# A minibinder's interface with a DUF7000 protein

The starting design, a 66-residue minibinder, laid its helix across the strands and loops of a DUF7000 domain-containing protein from Bacillota. All structures and binding effects described here were predicted, and none was measured.

Target: MASLNESMIAYGELIKETDLQQAYKGLMQFMKDLRTHLKEKHLEYDVSANLYPGYLDLTFFSFTTELSKKKDLKYMVVFIHEKTEFQIWLSGRNRKVMSAYHEKFKSYKMGDYTLTSDETGMSAIIESSLVEDPDFDQLTELTRQIDTGIDIFIKDIEKKYVSSSQY

Starting binder: MREDRDFIEFEVRFPKSGEVVFVLFDLNNGDLFFFDPDGDLLHLSANQFFDVQDQIDEAIKEYLRQ

The two are predicted to dock like this:
Amino acid sequence: MASLNESMIAYGELIKETDLQQAYKGLMQFMKDLRTHLKEKHLEYDVSANLYPGYLDLTFFSFTTELSKKKDLKYMVVFIHEKTEFQIWLSGRNRKVMSAYHEKFKSYKMGDYTLTSDETGMSAIIESSLVEDPDFDQLTELTRQIDTGIDIFIKDIEKKYVSSSQY
Amino acid sequence: MREDRDFIEFEVRFPKSGEVVFVLFDLNNGDLFFFDPDGDLLHLSANQFFDVQDQIDEAIKEYLRQ
Repeated sequence: MASLNESMIAYGELIKETDLQQAYKGLMQFMKDLRTHLKEKHLEYDVSANLYPGYLDLTFFSFTTELSKKKDLKYMVVFIHEKTEFQIWLSGRNRKVMSAYHEKFKSYKMGDYTLTSDETGMSAIIESSLVEDPDFDQLTELTRQIDTGIDIFIKDIEKKYVSSSQY
Repeated sequence: MREDRDFIEFEVRFPKSGEVVFVLFDLNNGDLFFFDPDGDLLHLSANQFFDVQDQIDEAIKEYLRQ
């Protein structure tokens, strides 16, 4: 593990040698625009008025549908900085709800979805990739890909996991 | 009529510790700023933000409904 001084030297070199500041500013603007797009285009989503920008780790915002809200669940649109990847998460209103649904879903088949654990997942119950290799030079298409992937995920989750009764 | 409101202010509380965080929300660009009770700027982790996000969202939406 590098010392703090070694890390700070490397930090300065990255700032000088790359477009890191421009990339971060562009990502923040894109995430804000994406949140606005979802709010304006999807009357069925109750999109959060806020966004977590992060510290080069995660950038995310959340929203609910009528059904997820009734079940104390929410969806999160998450950018994973180290992977340069967009993900969609099913999450809960609070940690107690998340633990309950995590336990419930242990007996479910997940297919291509990931059932997280409280010890390894930050704030997700189920996560899925939306866009693994986003093209930030094609922002309109990127927004469309994310929007479409979100809609598919929500419909699948609500059909298979949230509205169905196991008992 | 003055044209001077750029921010709203409110407080939220971490559910586990009970600690109070003061929040400033920029009405023009949606930026959030967090302060402890001594007025020092806080940098919340993703987990800390998750724990207070619903409180923040409700406070903003309640203001906007007025």

At the centre, binder Phe49 rested against target Leu51, Tyr52 and Phe60, while binder Phe50 sat among target Lys74, Met76, Arg95, Met98 and Ser123. Further along, the helix met the target loop from Asp46 to Asn50. A binder strand and nearby loops reached target Lys32 and Tyr55.

## The helix face and neighbouring strand

With Leu32 to Val and Lys61 to Arg on the binder, predicted binding went down from the start. On the strand, the shorter valine only grazed target Asn50. On the helix, arginine kept the salt bridge to target Asp46 but lost the hydrogen bond to the target's Val47 backbone. New contacts elsewhere apparently did not compensate.

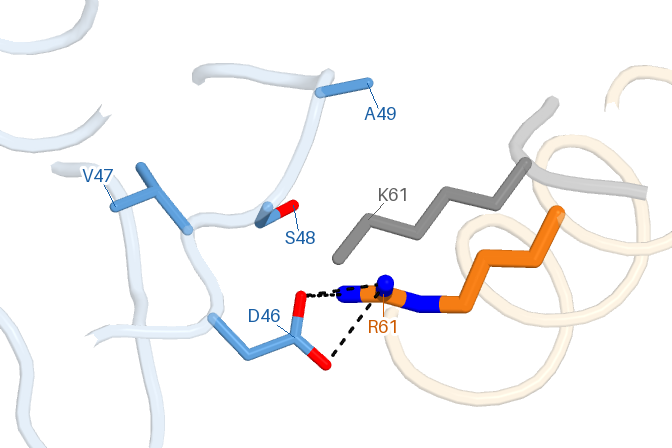
Lys61 to Arg beside target Asp46 and Val47, with the old side chain gray, the new one orange and target residues blue. The close-ups each come from a single predicted structure, whose polar contacts are dashed; a bond that most other predictions lack is treated as absent in the text.

Carrying Phe49 to Leu and Phe50 to Leu, the binder was predicted to bind far less readily. It could not be placed reliably on the target. Leucine is hydrophobic but smaller and lacks a flat ring, so it probably underfilled one or both central sites.

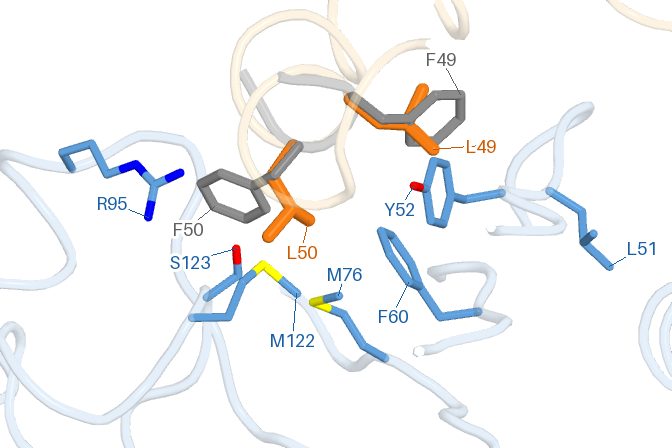
Phe49 to Leu and Phe50 to Leu, laid onto the earlier pose, near target Tyr52, Phe60, Met76 and Arg95.

The model suggested that Gly30 to Glu with Gln53 to Glu left affinity higher than before. Glu30 reached from the strand to form a salt bridge with target Arg35, where glycine had no lasting contact. On the helix, Glu53 gave up a hydrogen bond to target Asn50, kept one to target Ser62, and turned another into a salt bridge with target Lys74. Either charge pair could explain the gain, and this became the working design.

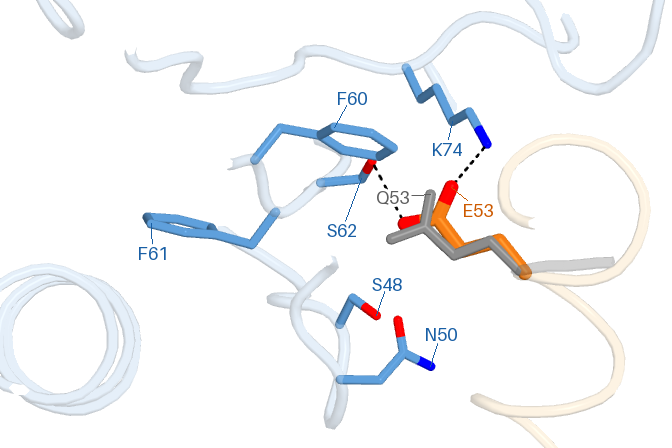
Gln53 to Glu among target Asn50, Ser62 and Lys74.

Introducing Ile56 to Glu and Asp57 to Tyr gave looser predicted binding. Glu56 lost isoleucine's faint contact with target Asn50, and Tyr57 left target Ser48 and Ala49 for Arg93. The binder shifted and its salt bridges to target Lys32 and Arg35 broke, suggesting that this helical turn helped position the whole interface.

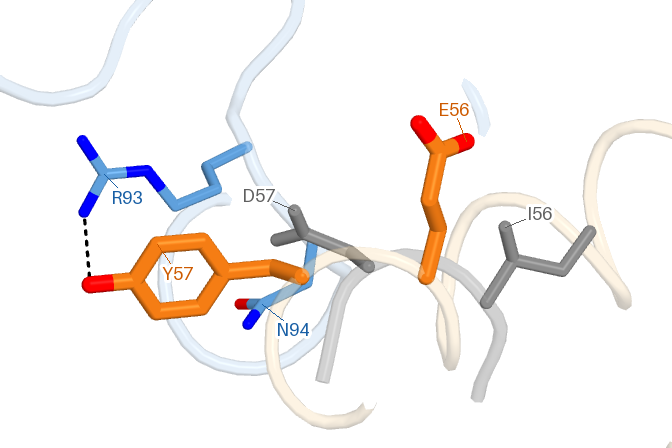
Ile56 to Glu and Asp57 to Tyr near target Arg93 and Asn94, with the old binder laid onto the new pose.

With Glu53 to Ser and Lys61 to His, modelled binding deteriorated against the working design. Serine offered target Lys74 only a hydrogen bond and missed Ser62, while histidine merely brushed the target's Asp46 loop. Losing both salt bridges was the likely cost.

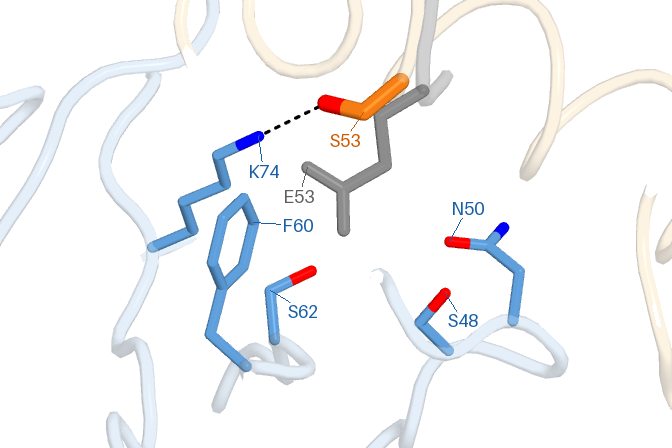
Glu53 to Ser near target Ser62 and Lys74.

## The central pocket and its rim

Phe50 to Trp with Asp57 to Asn left the predicted hold about as it was. The larger ring added packing against target Met76 and Gly92 and a hydrogen bond to Ser91. Asn57 retained aspartate's contacts with target Ser48 and Ala49, so the contacts did not explain the lack of gain. The pair was set aside.

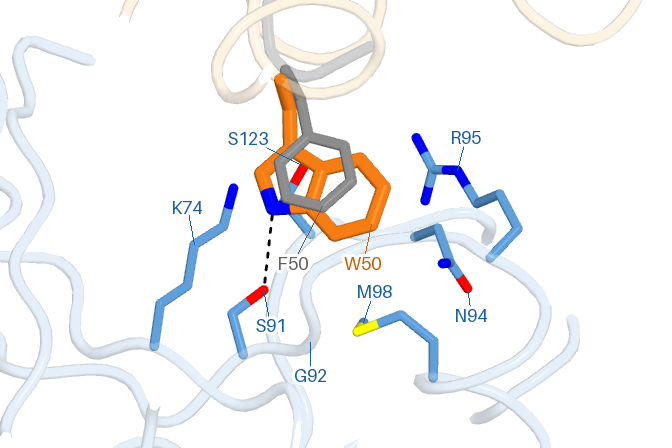
Phe50 to Trp among target Lys74, Ser91, Gly92 and Met98.

Glu53 to Ile on the binder sent predicted binding far down, and no dependable placement emerged. Isoleucine can neither hydrogen-bond to target Ser62 nor pair with Lys74, and probably left those polar groups covered without a partner.

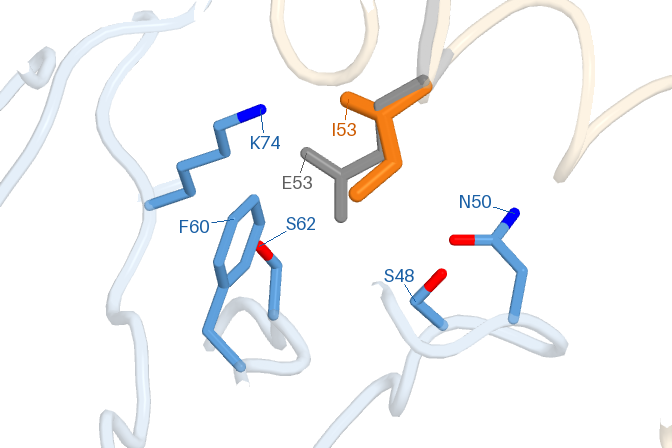
Glu53 to Ile, laid onto the earlier pose, near target Ser62 and Lys74.

Given Phe50 to Trp alone, the binder was predicted to bind more readily. The indole again packed more widely than phenylalanine and hydrogen-bonded to target Ser91, which a phenyl ring cannot do. Trp50 joined the working design. By comparison, Asp57 to Asn had apparently cancelled this benefit earlier, perhaps by removing a charge.

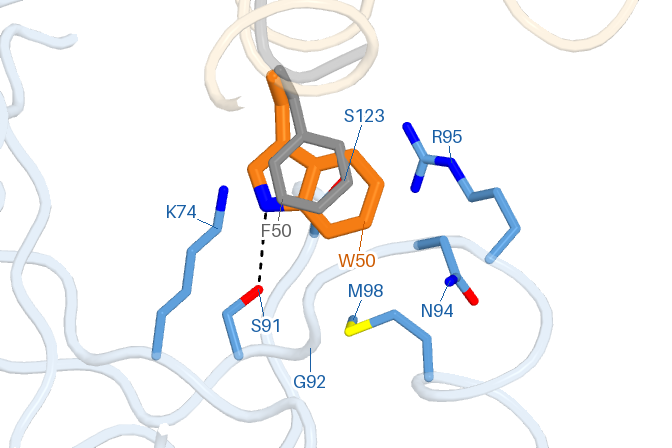
Phe50 to Trp beside target Ser91, Asn94, Arg95 and Ser123.

The model put affinity after Asn47 to Ser about where it had been. Near the start of the helix, a hydrogen bond to target Ser123 gave way to one with Arg95, seemingly an even trade. Asn47 stayed.

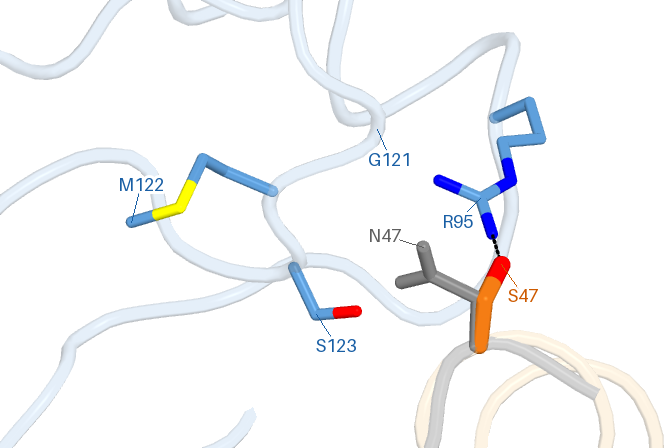
Asn47 to Ser near target Arg95 and Ser123.

## Along the target's Asp46 to Tyr55 loop

When His43 to Phe and Ile56 to Met were introduced, computed binding tightened. In a binder loop, Phe43 lost histidine's hydrogen bond to target Tyr55 but still lay against it. The longer, flexible Met56 settled against target Asn50, which isoleucine had only skimmed, and binder Phe49 now reached that residue too. Closer packing was the plausible reason, though neither edit was isolated. Both were carried forward.

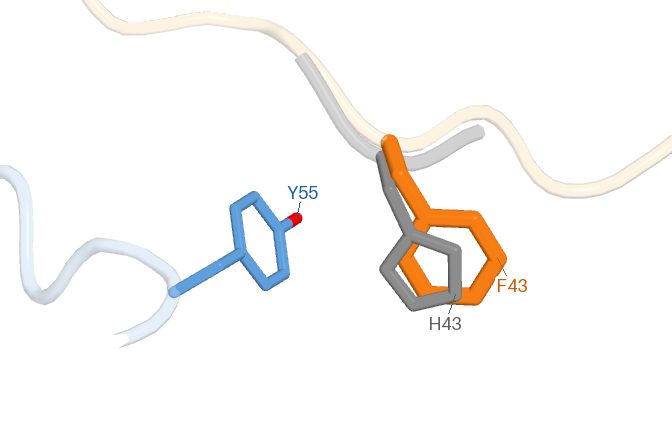
His43 to Phe beside target Tyr55.

With Asp57 to Asn and Lys61 to Leu, predicted binding deteriorated. Asn57 preserved the existing contacts, but leucine lost both the salt bridge to target Asp46 and the bond to the target's Val47 backbone. A new salt bridge from binder Glu58 to target Arg93 was apparently too little in return.

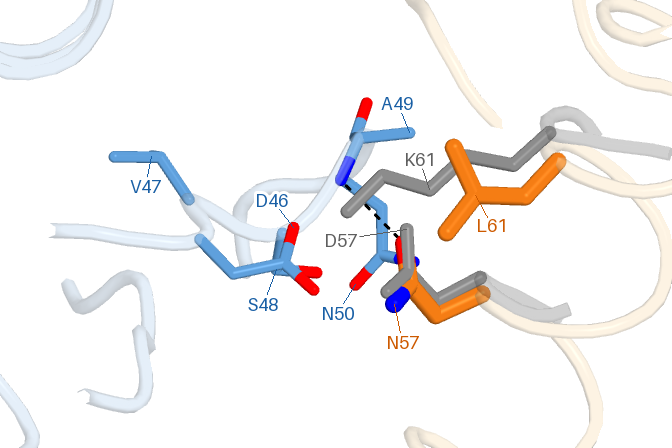
Asp57 to Asn and Lys61 to Leu along target Asp46 to Asn50.

Phe25 to Tyr and Glu58 to Ala left the modelled hold essentially unchanged and were not kept. Either ring at strand position 25 scarcely reached target Ala49, and helix position 58 had no consistent partner before or after. Binder Leu44 lost its backbone hydrogen bond to target Tyr52 without evident cost.

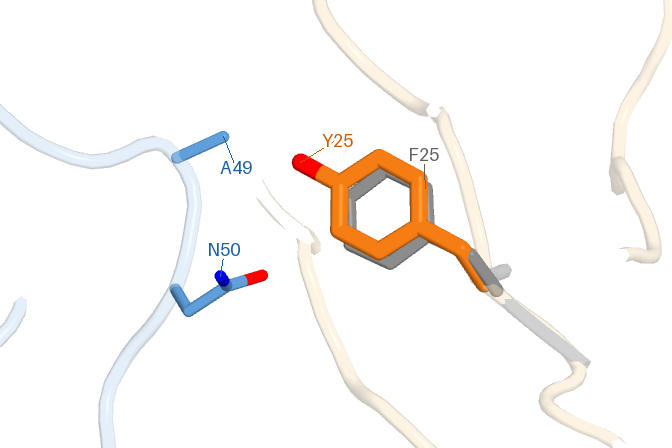
Phe25 to Tyr near target Ala49 and Asn50.

## The helix's polar side chains

With Glu3 to Lys and Asn47 to Ser on the binder, predicted binding was flat. Loop position 3 did not engage the target with either charge. Ser47 bonded to target Arg95, replacing asparagine's bonds to target Ser123 and, in this working design, the Gly121 backbone.

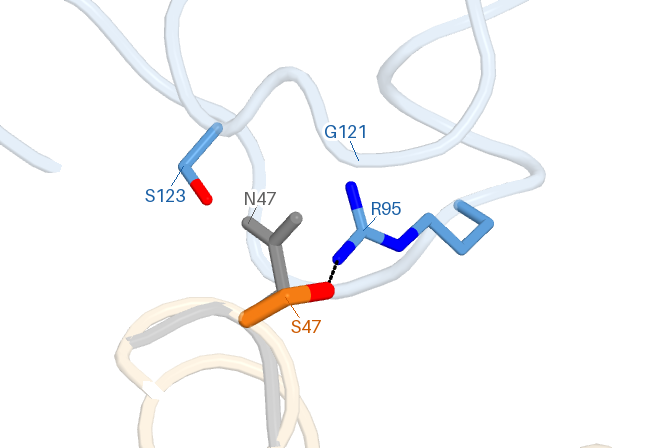
Asn47 to Ser among target Arg95, Gly121 and Ser123.

Bearing Glu53 to His and Lys61 to Tyr, the binder was expected to bind far less readily. His53 engaged target Asn50 instead of Ser62 and Lys74, and Tyr61 made only glancing contact with target Asp46 and Val47. Rings seemed poor substitutes for these two charges.

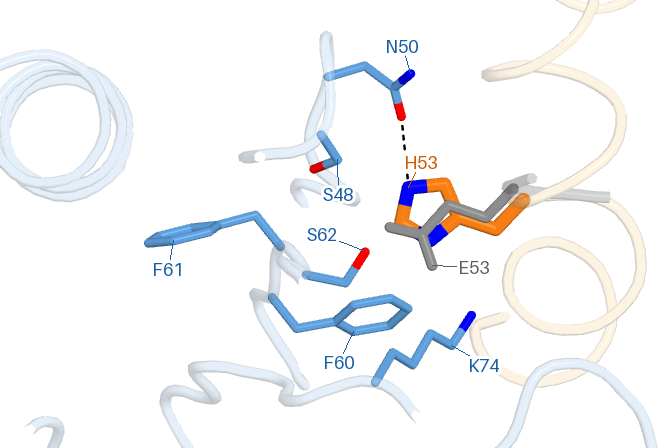
Glu53 to His near target Asn50, Ser62 and Lys74.

The model suggested that Asn47 to Ser, alone on the current working design, left affinity where it was. Target Arg95 again replaced Gly121 and Ser123 as its partner, so this rim appeared to accept either small polar residue.

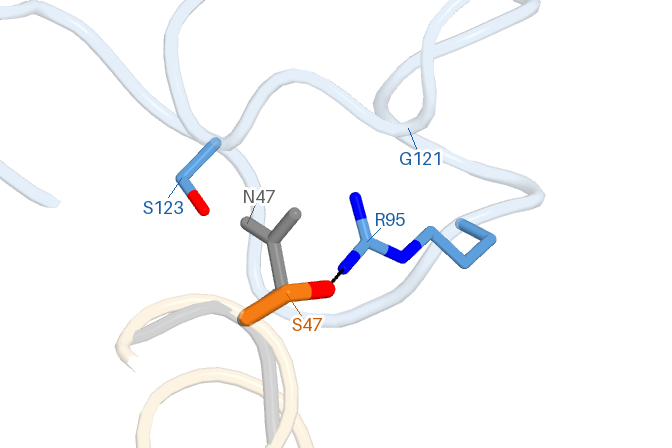
Asn47 to Ser with target Arg95, Gly121 and Ser123.

Introducing Phe22 to Tyr with Asn47 to Ser gave steady predicted binding. Strand position 22 stayed out of the interface, while Ser47 made the same exchange and also leaned against target Gly121. None of the serine designs was adopted.

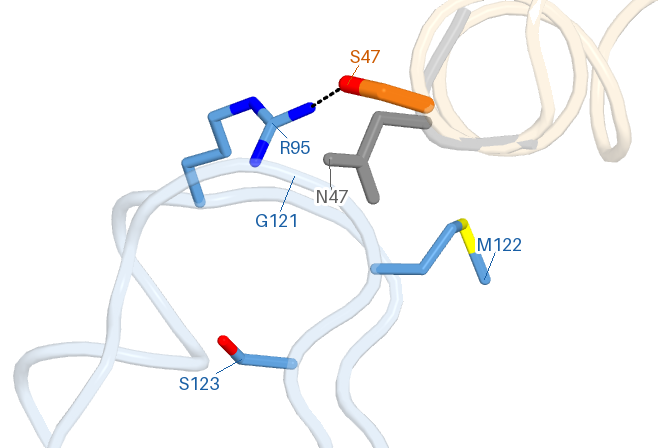
Asn47 to Ser beside target Arg95, Gly121, Met122 and Ser123.

With Asp54 to Asn, computed binding held level. The salt bridge to target Lys74 became a hydrogen bond, joined by another to the target's Arg93 backbone. Binder Glu53 gained a bond to target Ser48, and binder Leu44 lost its bond to target Tyr52. The charge may have been dispensable because Glu53 still paired with that lysine, but Asp54 stayed.

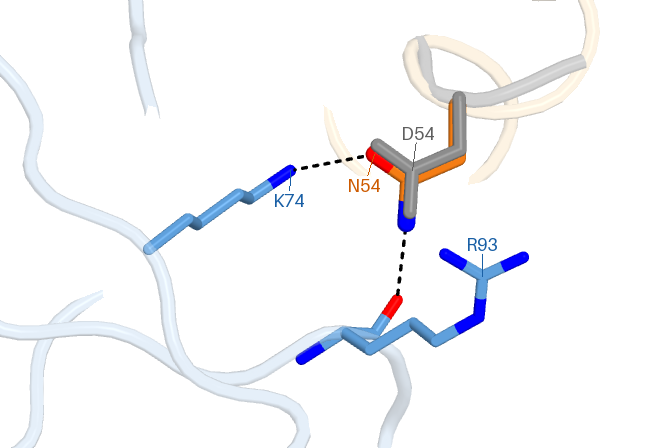
Asp54 to Asn near target Lys74 and Arg93.

## The edge facing target Lys32 and Arg35

Asn29 to Thr left the predicted hold as it was and was not retained. This loop residue bonded to target Lys32 through its backbone before and after, which probably made the side chain unimportant.

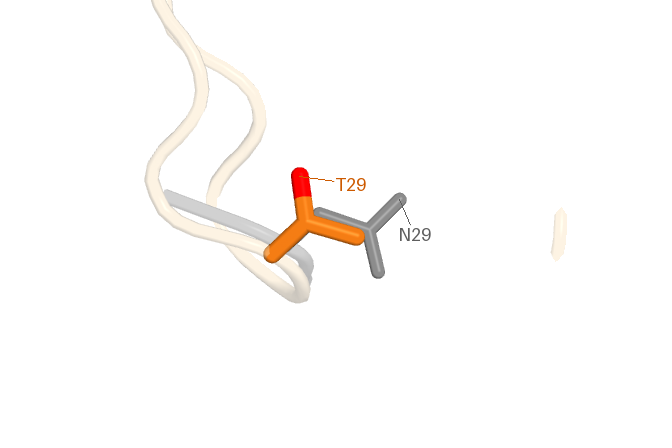
Asn29 to Thr, with no target residue close enough to draw.

With Glu30 to Asn and Leu32 to Arg on the binder, predicted binding went down. Asn30 exchanged the salt bridge with target Arg35 for a bond to the target's Ala49 backbone. Arg32 still lay against target Asn50 and added hydrogen bonds to it and to the target's Leu51 backbone. However, binder Asn29 and Leu44 lost their backbone bonds to the target, and the losses presumably outweighed the additions.

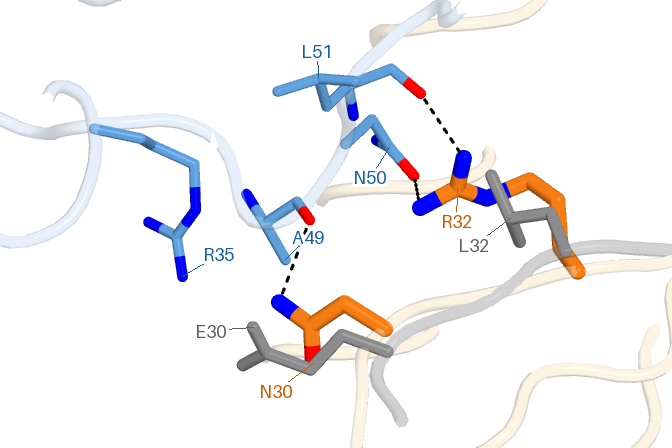
Glu30 to Asn and Leu32 to Arg near target Arg35, Ala49, Asn50 and Leu51.

## The whole interface

The best design combined Gly30 to Glu, His43 to Phe, Phe50 to Trp, Gln53 to Glu and Ile56 to Met. It was predicted to bind far better than the start, with a confidently modelled interface.

Final binder: MREDRDFIEFEVRFPKSGEVVFVLFDLNNEDLFFFDPDGDLLFLSANQFWDVEDQMDEAIKEYLRQ

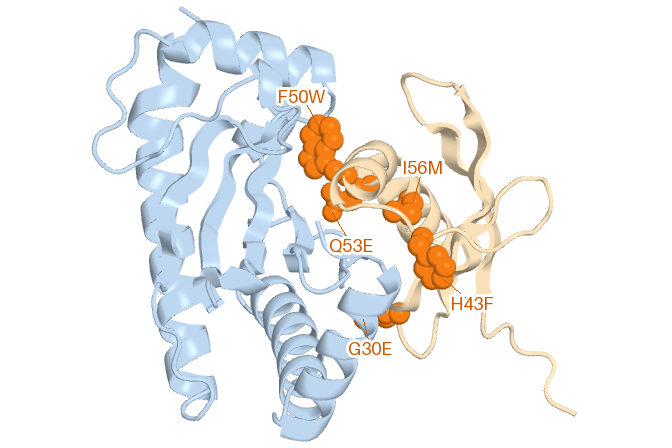
The final complex, with the target pale blue, the binder pale orange and side chains that differ from the start as orange spheres.

The predictions favored an aromatic centre on the binder's helix, with Phe49 against target Tyr52 and Phe60, and Trp50 filling the pocket by target Ser91. Around it they favored complementary charges: binder Glu53 to target Lys74, binder Lys61 to target Asp46, and binder Glu30 to target Arg35. Binder Asp57 suited the target loop at Ser48 and Ala49, and binder Phe43 and Met56, tested only together, supplied flanking packing. Only Trp50 showed a gain on its own.

Modest substitutions at binder positions 29, 47 and 54, and those away from the interface, changed little. The predictions argued most strongly against shrinking both central rings or putting isoleucine at position 53. Every design that replaced Lys61 or Leu32 also fared worse, although each carried a second edit that may have shared the blame.